# Fitting a minibinder to a DUF3081 protein

The surface this binder covers is part helix and part sheet, with a mix of hydrophobic side chains and polar loops. It belongs to a DUF3081 domain-containing protein from Endozoicomonas, and the sequence shown may be just one domain. Our 68-residue minibinder meets it mainly through its third helix.

Target: MDHHVDIQKCLVAFARILEKGERLEDSYLLDGITARSMDDGYTVTLSNRDCLLTIYFHNKFGLESTSQTTMDTFIKHLYQIAEQ

Starting binder: DEEEEEDEERFKELAKELKETKDKKEARRLMREIRKIFGRMIERNSLDDDDLLLFVLLLAKYYRIISR

Computed backbone of the complex, before any changes:
């Protein structure tokens, strides 16, 4: 079906997590969502217990989830963070 | 237009400098300039997903420098 993800909102959420989140050793945590910038210098991830969103250059992304429901909840949560 | 092309070129130059520096004072100066350009790109509605990704990667680099 439709795998539309608003990557711009997800990246805004990433920026919010960096700004307001708790800094960990190699990541930032806000509201149960972990943001990481990968060592390759070209990739970022956003994740929780159930989902992993990986964002690449050239409008590419990967999204892994335990279910459609956990995926939908995760994406909605990212959008809510971006809107703060 | 010429202003949009200049901003894109300058953004990439500043990104390279920020990726290479470890100095907090220089990082603060670079991020200030990057934010100004990014703001103009937003106002012109000329920001694409790759620009935004580059920006958040630079932001992550910046916070690592500043927190050391």
């Amino acid at each position: 079906m439709d795998h539309h993800v608003d990557i711009q909102k997800c990246l805004v959420a990433f920026a919010r997590i960096l700004e307001k989140g708790e800094r960990l050793e190699d990541s930032y945590l806000l509201d149960g969502i972990t943001a990481r910038s990968m060592d390759d210098g070209y990739t970022v991830t956003l994740s929780n217990r159930d989902c992993l969103l990986t964002i690449y250059f050239h409008n590419k992304f990967g999204l892994e989830s335990t279910s459609q429901t956990t995926m939908d909840t995760f994406i909605k949560h990212l959008y809510q963070i971006a809107e703060q | 237009d010429e202003e949009e092309e200049e901003d894109e070129e300058r953004f990439k130059e500043l990104a390279k400098e920020l990726k290479e520096t470890k100095d907090k004072k220089e990082a603060r100066r670079l991020m200030r300039e990057i934010r100004k350009i990014f703001g103009r790109m937003i106002e012109r509605n000329s920001l694409d997903d790759d620009d935004l990704l580059l920006f958040v990667l630079l932001l992550a680099k910046y916070y690592r420098i500043i927190s050391r």

Every structure and binding verdict here comes from computation, not experiment. Each mutant is built on and compared with the reference, the best design so far. Residues belong to the binder unless labelled as the target's.

## Mutant 1

Problem: What do L52A, L57N and S67A do together?

Solution: The prediction is a large loss. A52 barely reaches target L11. N57 hydrogen-bonds to target S37 and G41 but gives up leucine's packing on target Y42, V44 and F57, probably a poor trade. A67 touches target R23 without serine's hydrogen bond.

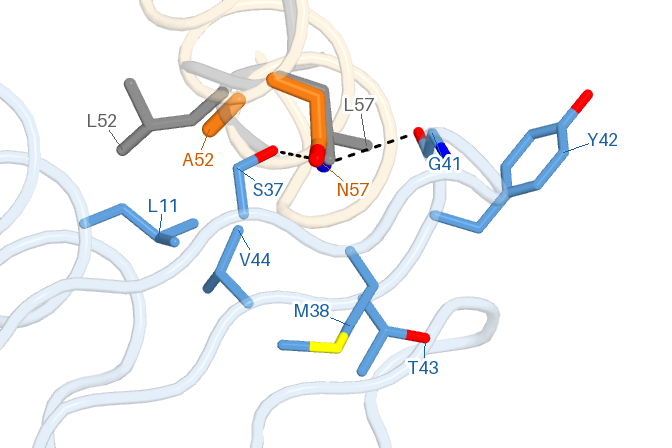
L57N and L52A near target L11, G41 and V44, with old side chains gray, new ones orange and target residues blue. Here and below, any dashes link polar atoms that lie close in one sampled model; the description keeps to bonds found in a majority of the models.

## Mutant 2

Problem: How do D50P and L52A fare?

Solution: They come out far behind in the prediction, with no reliable placement on the target. Proline cannot make aspartate's hydrogen bonds to target H58, and alanine offers target Q8 and L11 less surface than leucine. Either could matter.

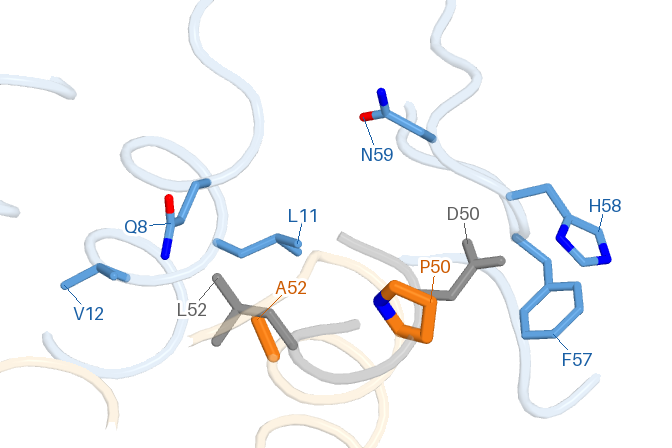
L52A and D50P near target Q8, L11 and H58.

## Mutant 3

Problem: What about L54E, L57F and Y63V?

Solution: Predicted binding is greatly reduced, and the docking becomes uncertain. The substitutions may disrupt packing by putting charge beside target F57, a bulky ring by target V44, and a shorter side chain opposite target L18.

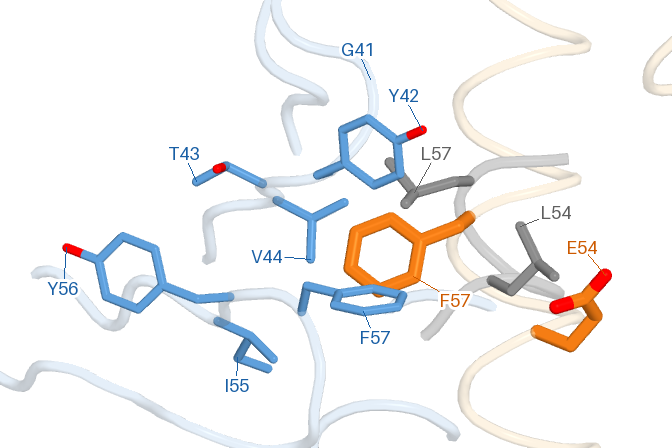
L57F and L54E near target Y42, V44 and F57.

## Mutant 4

Problem: What follows from L52W, L53D and R64H?

Solution: The calculation strongly disfavors them, and the binder sits differently. L53 lay among target L11, V44, I55, Y56 and F57, a largely hydrophobic pocket likely to resist charge. D53 instead hydrogen-bonds to target H58. W52 extends to target I7 and N59, while H64 loses arginine's bond to target S37.

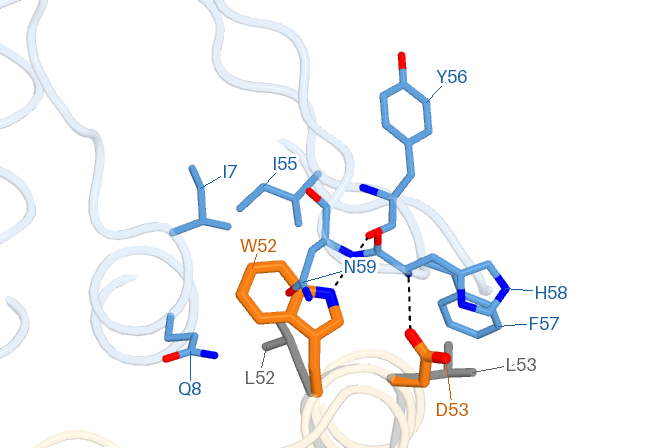
L53D and L52W near target I7, F57 and H58, with the old binder laid onto the new pose.

## Mutant 5

Problem: How do L57I and R64S compare?

Solution: The pair is predicted to be beneficial and becomes the reference. I57 keeps leucine's partners, target G41, Y42, V44 and F57, perhaps fitting them better with its branched shape. S64 drops the bond to target S37, while K19 gains one to the backbone of target G41. Neither substitution can be credited alone.

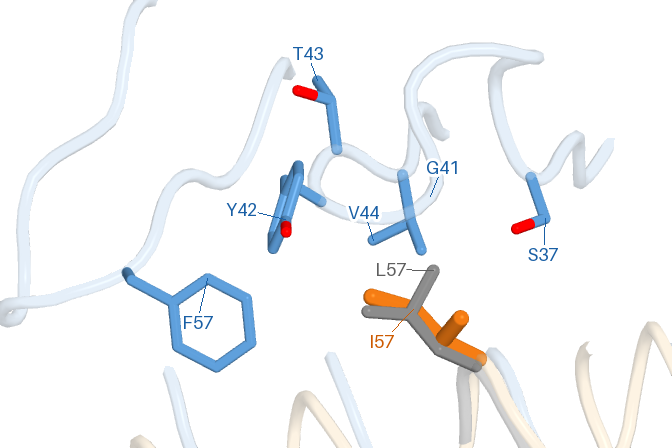
L57I near target G41, Y42, V44 and F57.

## Mutant 6

Problem: What do D49N, L59M and Y63K change?

Solution: Predicted binding is improved, and all three carry forward. D49 only grazed the target in the reference, whereas N49 packs on target I7 and Q8 and hydrogen-bonds to target N59. M59 adds target E19 to its contacts with target A15 and L18. K63 still packs on target L18, adding a backbone hydrogen bond there and contact with target Y28. Long, flexible side chains may suit this edge.

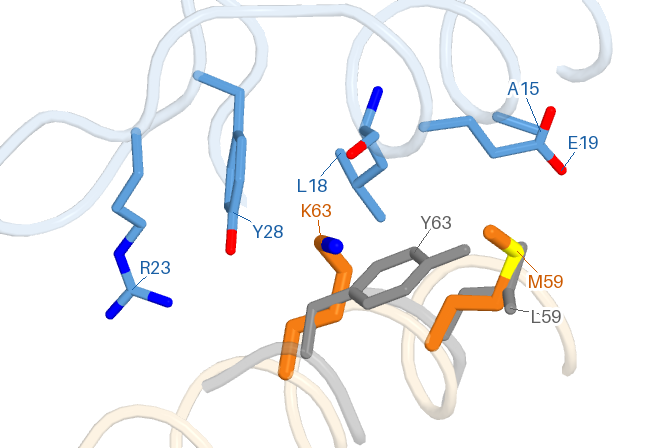
Y63K and L59M near target L18, E19 and Y28.

## Mutant 7

Problem: Do E8L, K22E and L47V matter?

Solution: They give a predicted gain and join the reference. None of these positions holds a steady target contact before or after, and S67 loses its hydrogen bond to target R23. The contacts leave this gain unexplained.

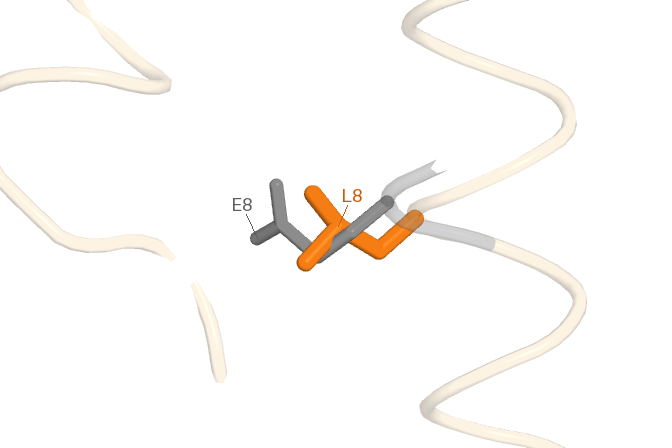
E8L, with no target residue close enough to draw.

## Mutant 8

Problem: What happens with R35Q, I57V and M59F?

Solution: The set is predicted to be deleterious. Q35 loses arginine's salt bridge to target E19, the smaller V57 retains only target G41, and F59 leaves target A15. Any of these could contribute.

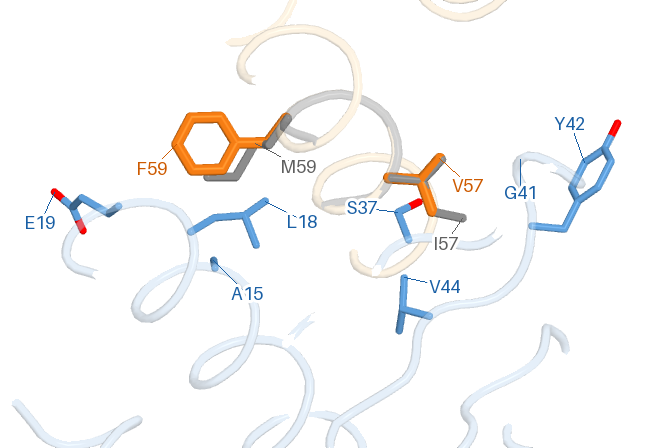
I57V and M59F near target A15, G41 and V44.

## Mutant 9

Problem: How do D50L and L52Y perform?

Solution: The result is a large predicted loss, without a dependable bound arrangement. Leucine's side chain cannot hydrogen-bond to target H58, and tyrosine may crowd target Q8 and L11.

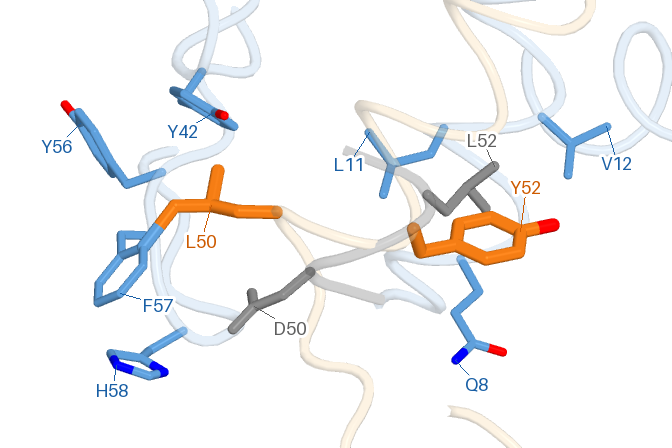
D50L and L52Y near target Q8, L11 and H58.

## Mutant 10

Problem: What about D50F, L53H and I57L?

Solution: This mutant falls far behind in the prediction. F50 keeps target F57 but loses the bonds to target H58. H53 bonds to the backbone of target Y42, yet both it and L57 lose target V44. The new polar contact apparently cannot make up for these losses.

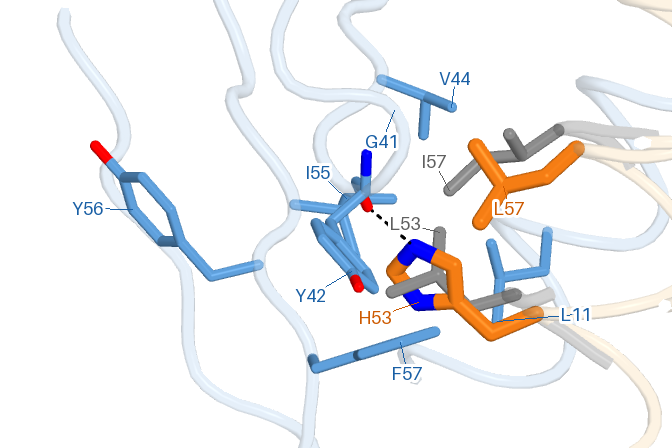
L53H and I57L near target Y42, V44 and F57.

## Mutant 11

Problem: What do the rings of V56W and M59Y bring?

Solution: Predicted binding is reduced. W56 keeps target F14 and A15 and adds target E19, but Y59 loses target A15. N49, L52 and L53 also shed contacts, suggesting that the bulk unsettles the helix.

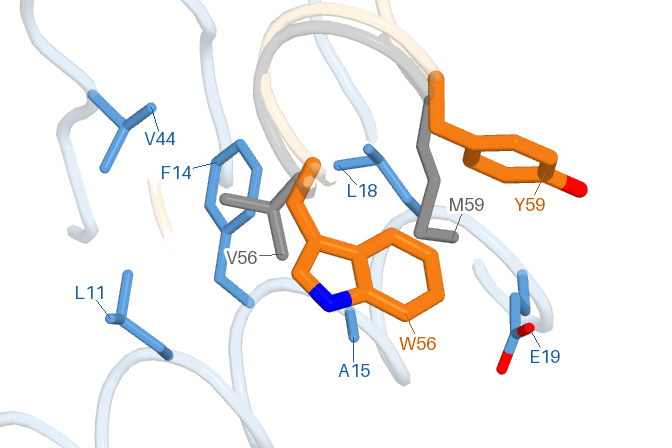
V56W and M59Y near target F14, A15 and E19.

## Mutant 12

Problem: Where do E33Q and M59L land?

Solution: They are predicted to be neutral, so the reference stays. Position 33 has no lasting target contact either way. L59 keeps only target L18, hinting that methionine's wider reach is dispensable.

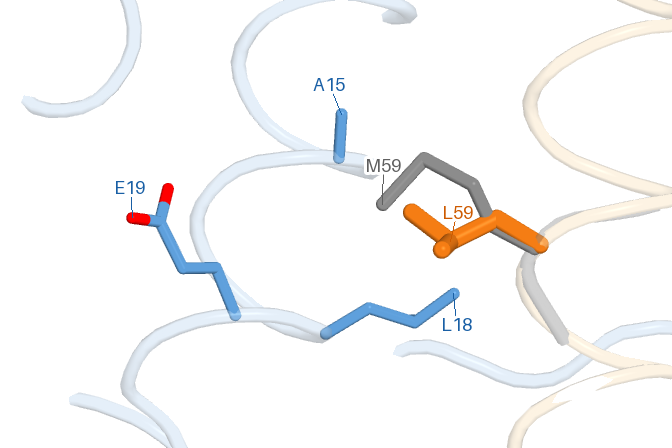
M59L near target A15, L18 and E19.

## Mutant 13

Problem: How do the amides D50Q and M59N fare?

Solution: The calculation disfavors them. Q50 bonds to the backbone of target H58 but no longer to its side chain. The short, polar N59 only brushes target L18, and L54 and I57 both lose target F57.

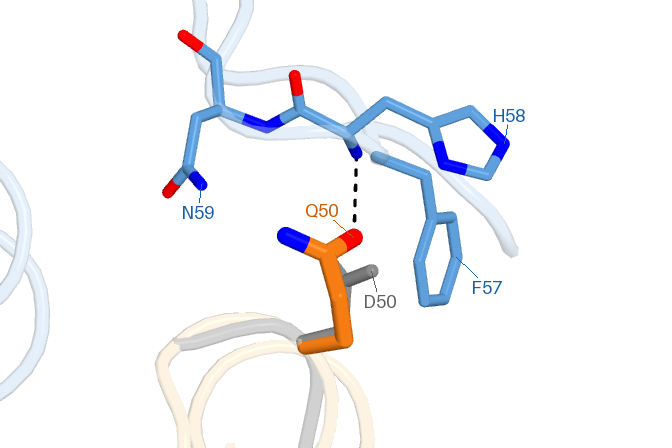
D50Q near target F57, H58 and N59.

## Mutant 14

Problem: What is the effect of L53M and S64T?

Solution: Predicted binding is essentially unchanged, and neither is kept. Methionine, hydrophobic and flexible, preserves leucine's pocket contacts and adds target T43. T64 hydrogen-bonds to target R23, while K19 loses its bond to target G41.

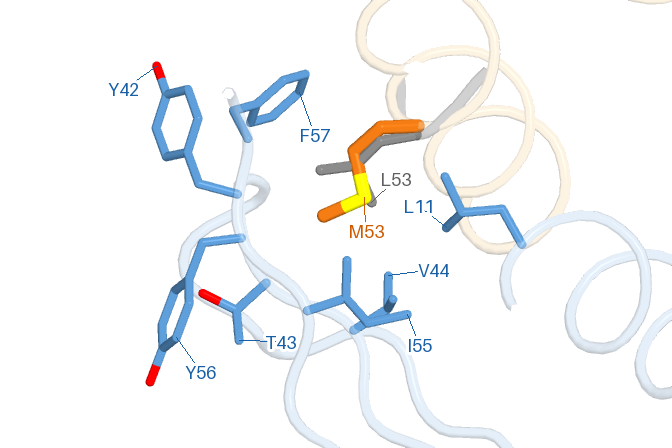
L53M near target L11, T43, V44 and F57.

## Mutant 15

Problem: What if M59L comes with S67A?

Solution: The prediction is about level, leaving the reference in place. L59 again touches only target L18. A67 packs on target R23 as serine does, so the hydroxyl seems unnecessary.

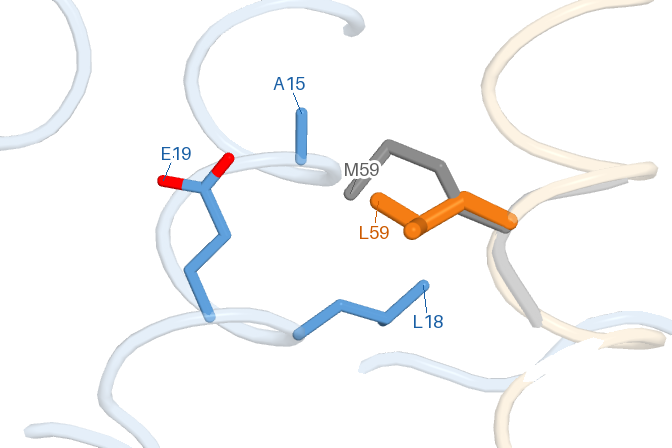
M59L beside target A15, L18 and E19.

## Mutant 16

Problem: How do D50S and L54F compare?

Solution: They come out behind in the prediction. Like glutamine, S50 keeps the backbone bond to target H58 but misses its side chain. F54 still packs on target F57, but I57 loses that contact, perhaps displaced by the larger ring.

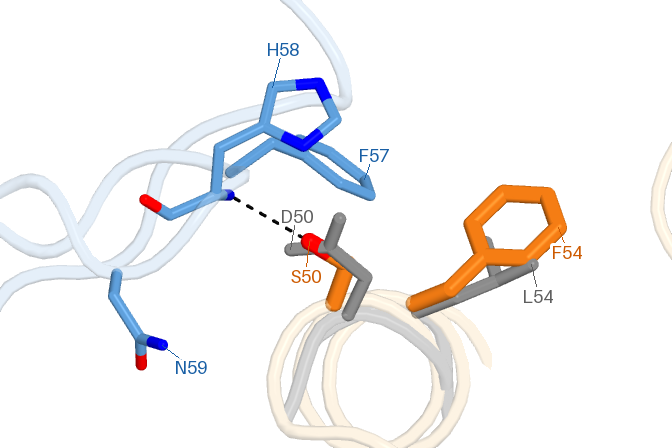
D50S and L54F near target F57 and H58.

## Mutant 17

Problem: What follows from K19L, L53G and M59V?

Solution: They are predicted to be strongly deleterious, with no convincing docked position. Glycine would leave the pocket empty and may weaken the helix. L19 also lacks the amine for bonding to target G41, and V59 has less reach than methionine.

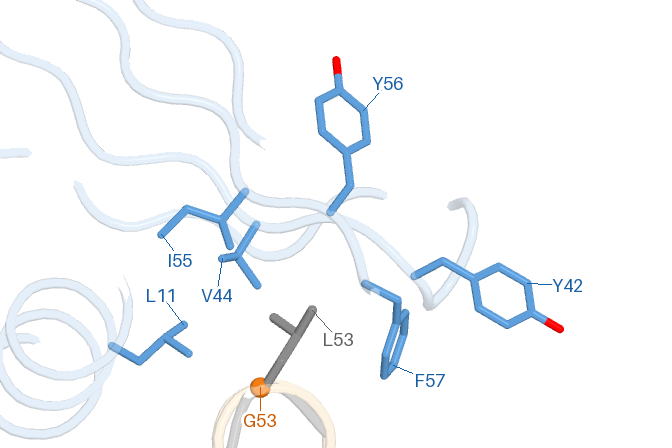
L53G near target L11, V44 and F57, with the mutant laid onto the reference pose.

## Mutant 18

Problem: What do K19Y, R35Y and L53V do?

Solution: Predicted binding drops sharply. V53 reaches only target L11 and F57, seemingly too short to fill the pocket. The tyrosines also give up the hydrogen bond to target G41 and the salt bridge to target E19.

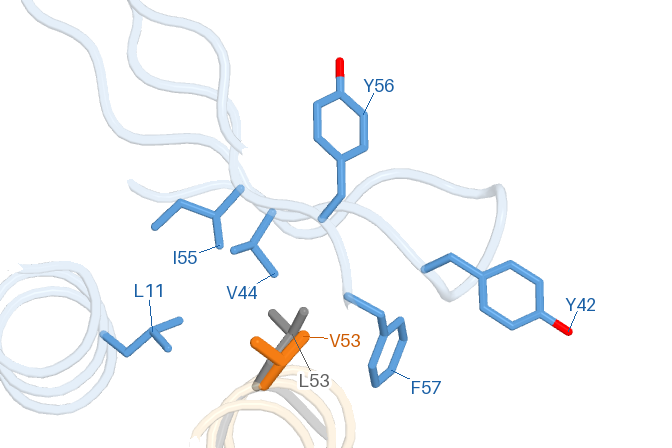
L53V near target L11, V44, I55 and F57.

## Mutant 19

Problem: How do N49Q, L52V and L53W fare?

Solution: They are heavily disfavored by the calculation. W53 touches more of the target, but the binder shifts, possibly to accommodate the ring. Q49 loses the bond to target N59, V52 moves to target F14, and D50 loses target F57 and its backbone bond to target H58.

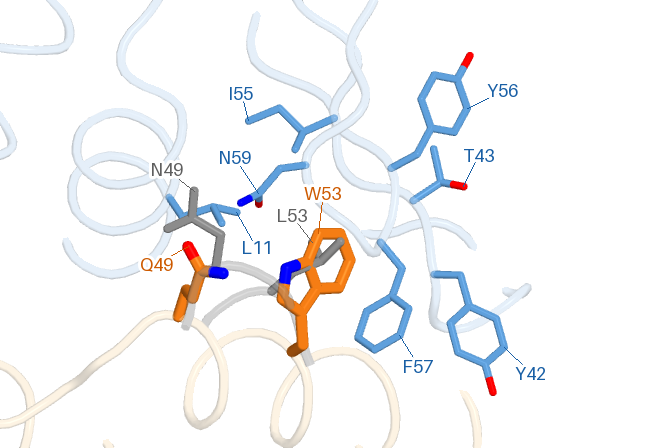
L53W and N49Q near target L11, Y42, F57 and N59.

## The final design

Mutant 7 is the best overall, far ahead of the start in the prediction and with a confidently modelled interface. It carries E8L, K22E, L47V, D49N, L57I, L59M, Y63K and R64S.

Final binder: DEEEEEDLERFKELAKELKETEDKKEARRLMREIRKIFGRMIERNSVDNDDLLLFVILMAKYKSIISR

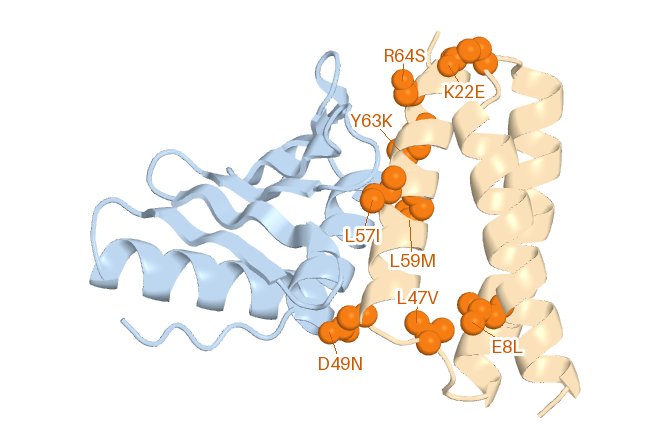
The final complex, with the target pale blue, the binder pale orange and side chains that differ from the start as orange spheres.

## What this target wants

Every mutant combines substitutions, so preferences at single positions are inferences. The predictions favor a helix with medium-sized hydrophobic side chains at its center: leucine or methionine at 53 in the pocket around target L11, V44 and F57, and isoleucine at 57 against target G41, Y42, V44 and F57. L52, L54 and V56 complete the packing, with methionine or leucine at 59 on target L18.

Around this core, they favor aspartate at 50 for target H58, asparagine at 49 for target N59, and lysine at 63 for target L18 and Y28. K19 and R35 add polar links to target G41 and E19, while 64 and 67 accept small residues.

The changes to avoid are those found in mutants predicted to bind less well: replacing D50, putting small, polar or aromatic residues at 53, shrinking 57, and adding bulky rings at 52, 54, 56, 57 or 59.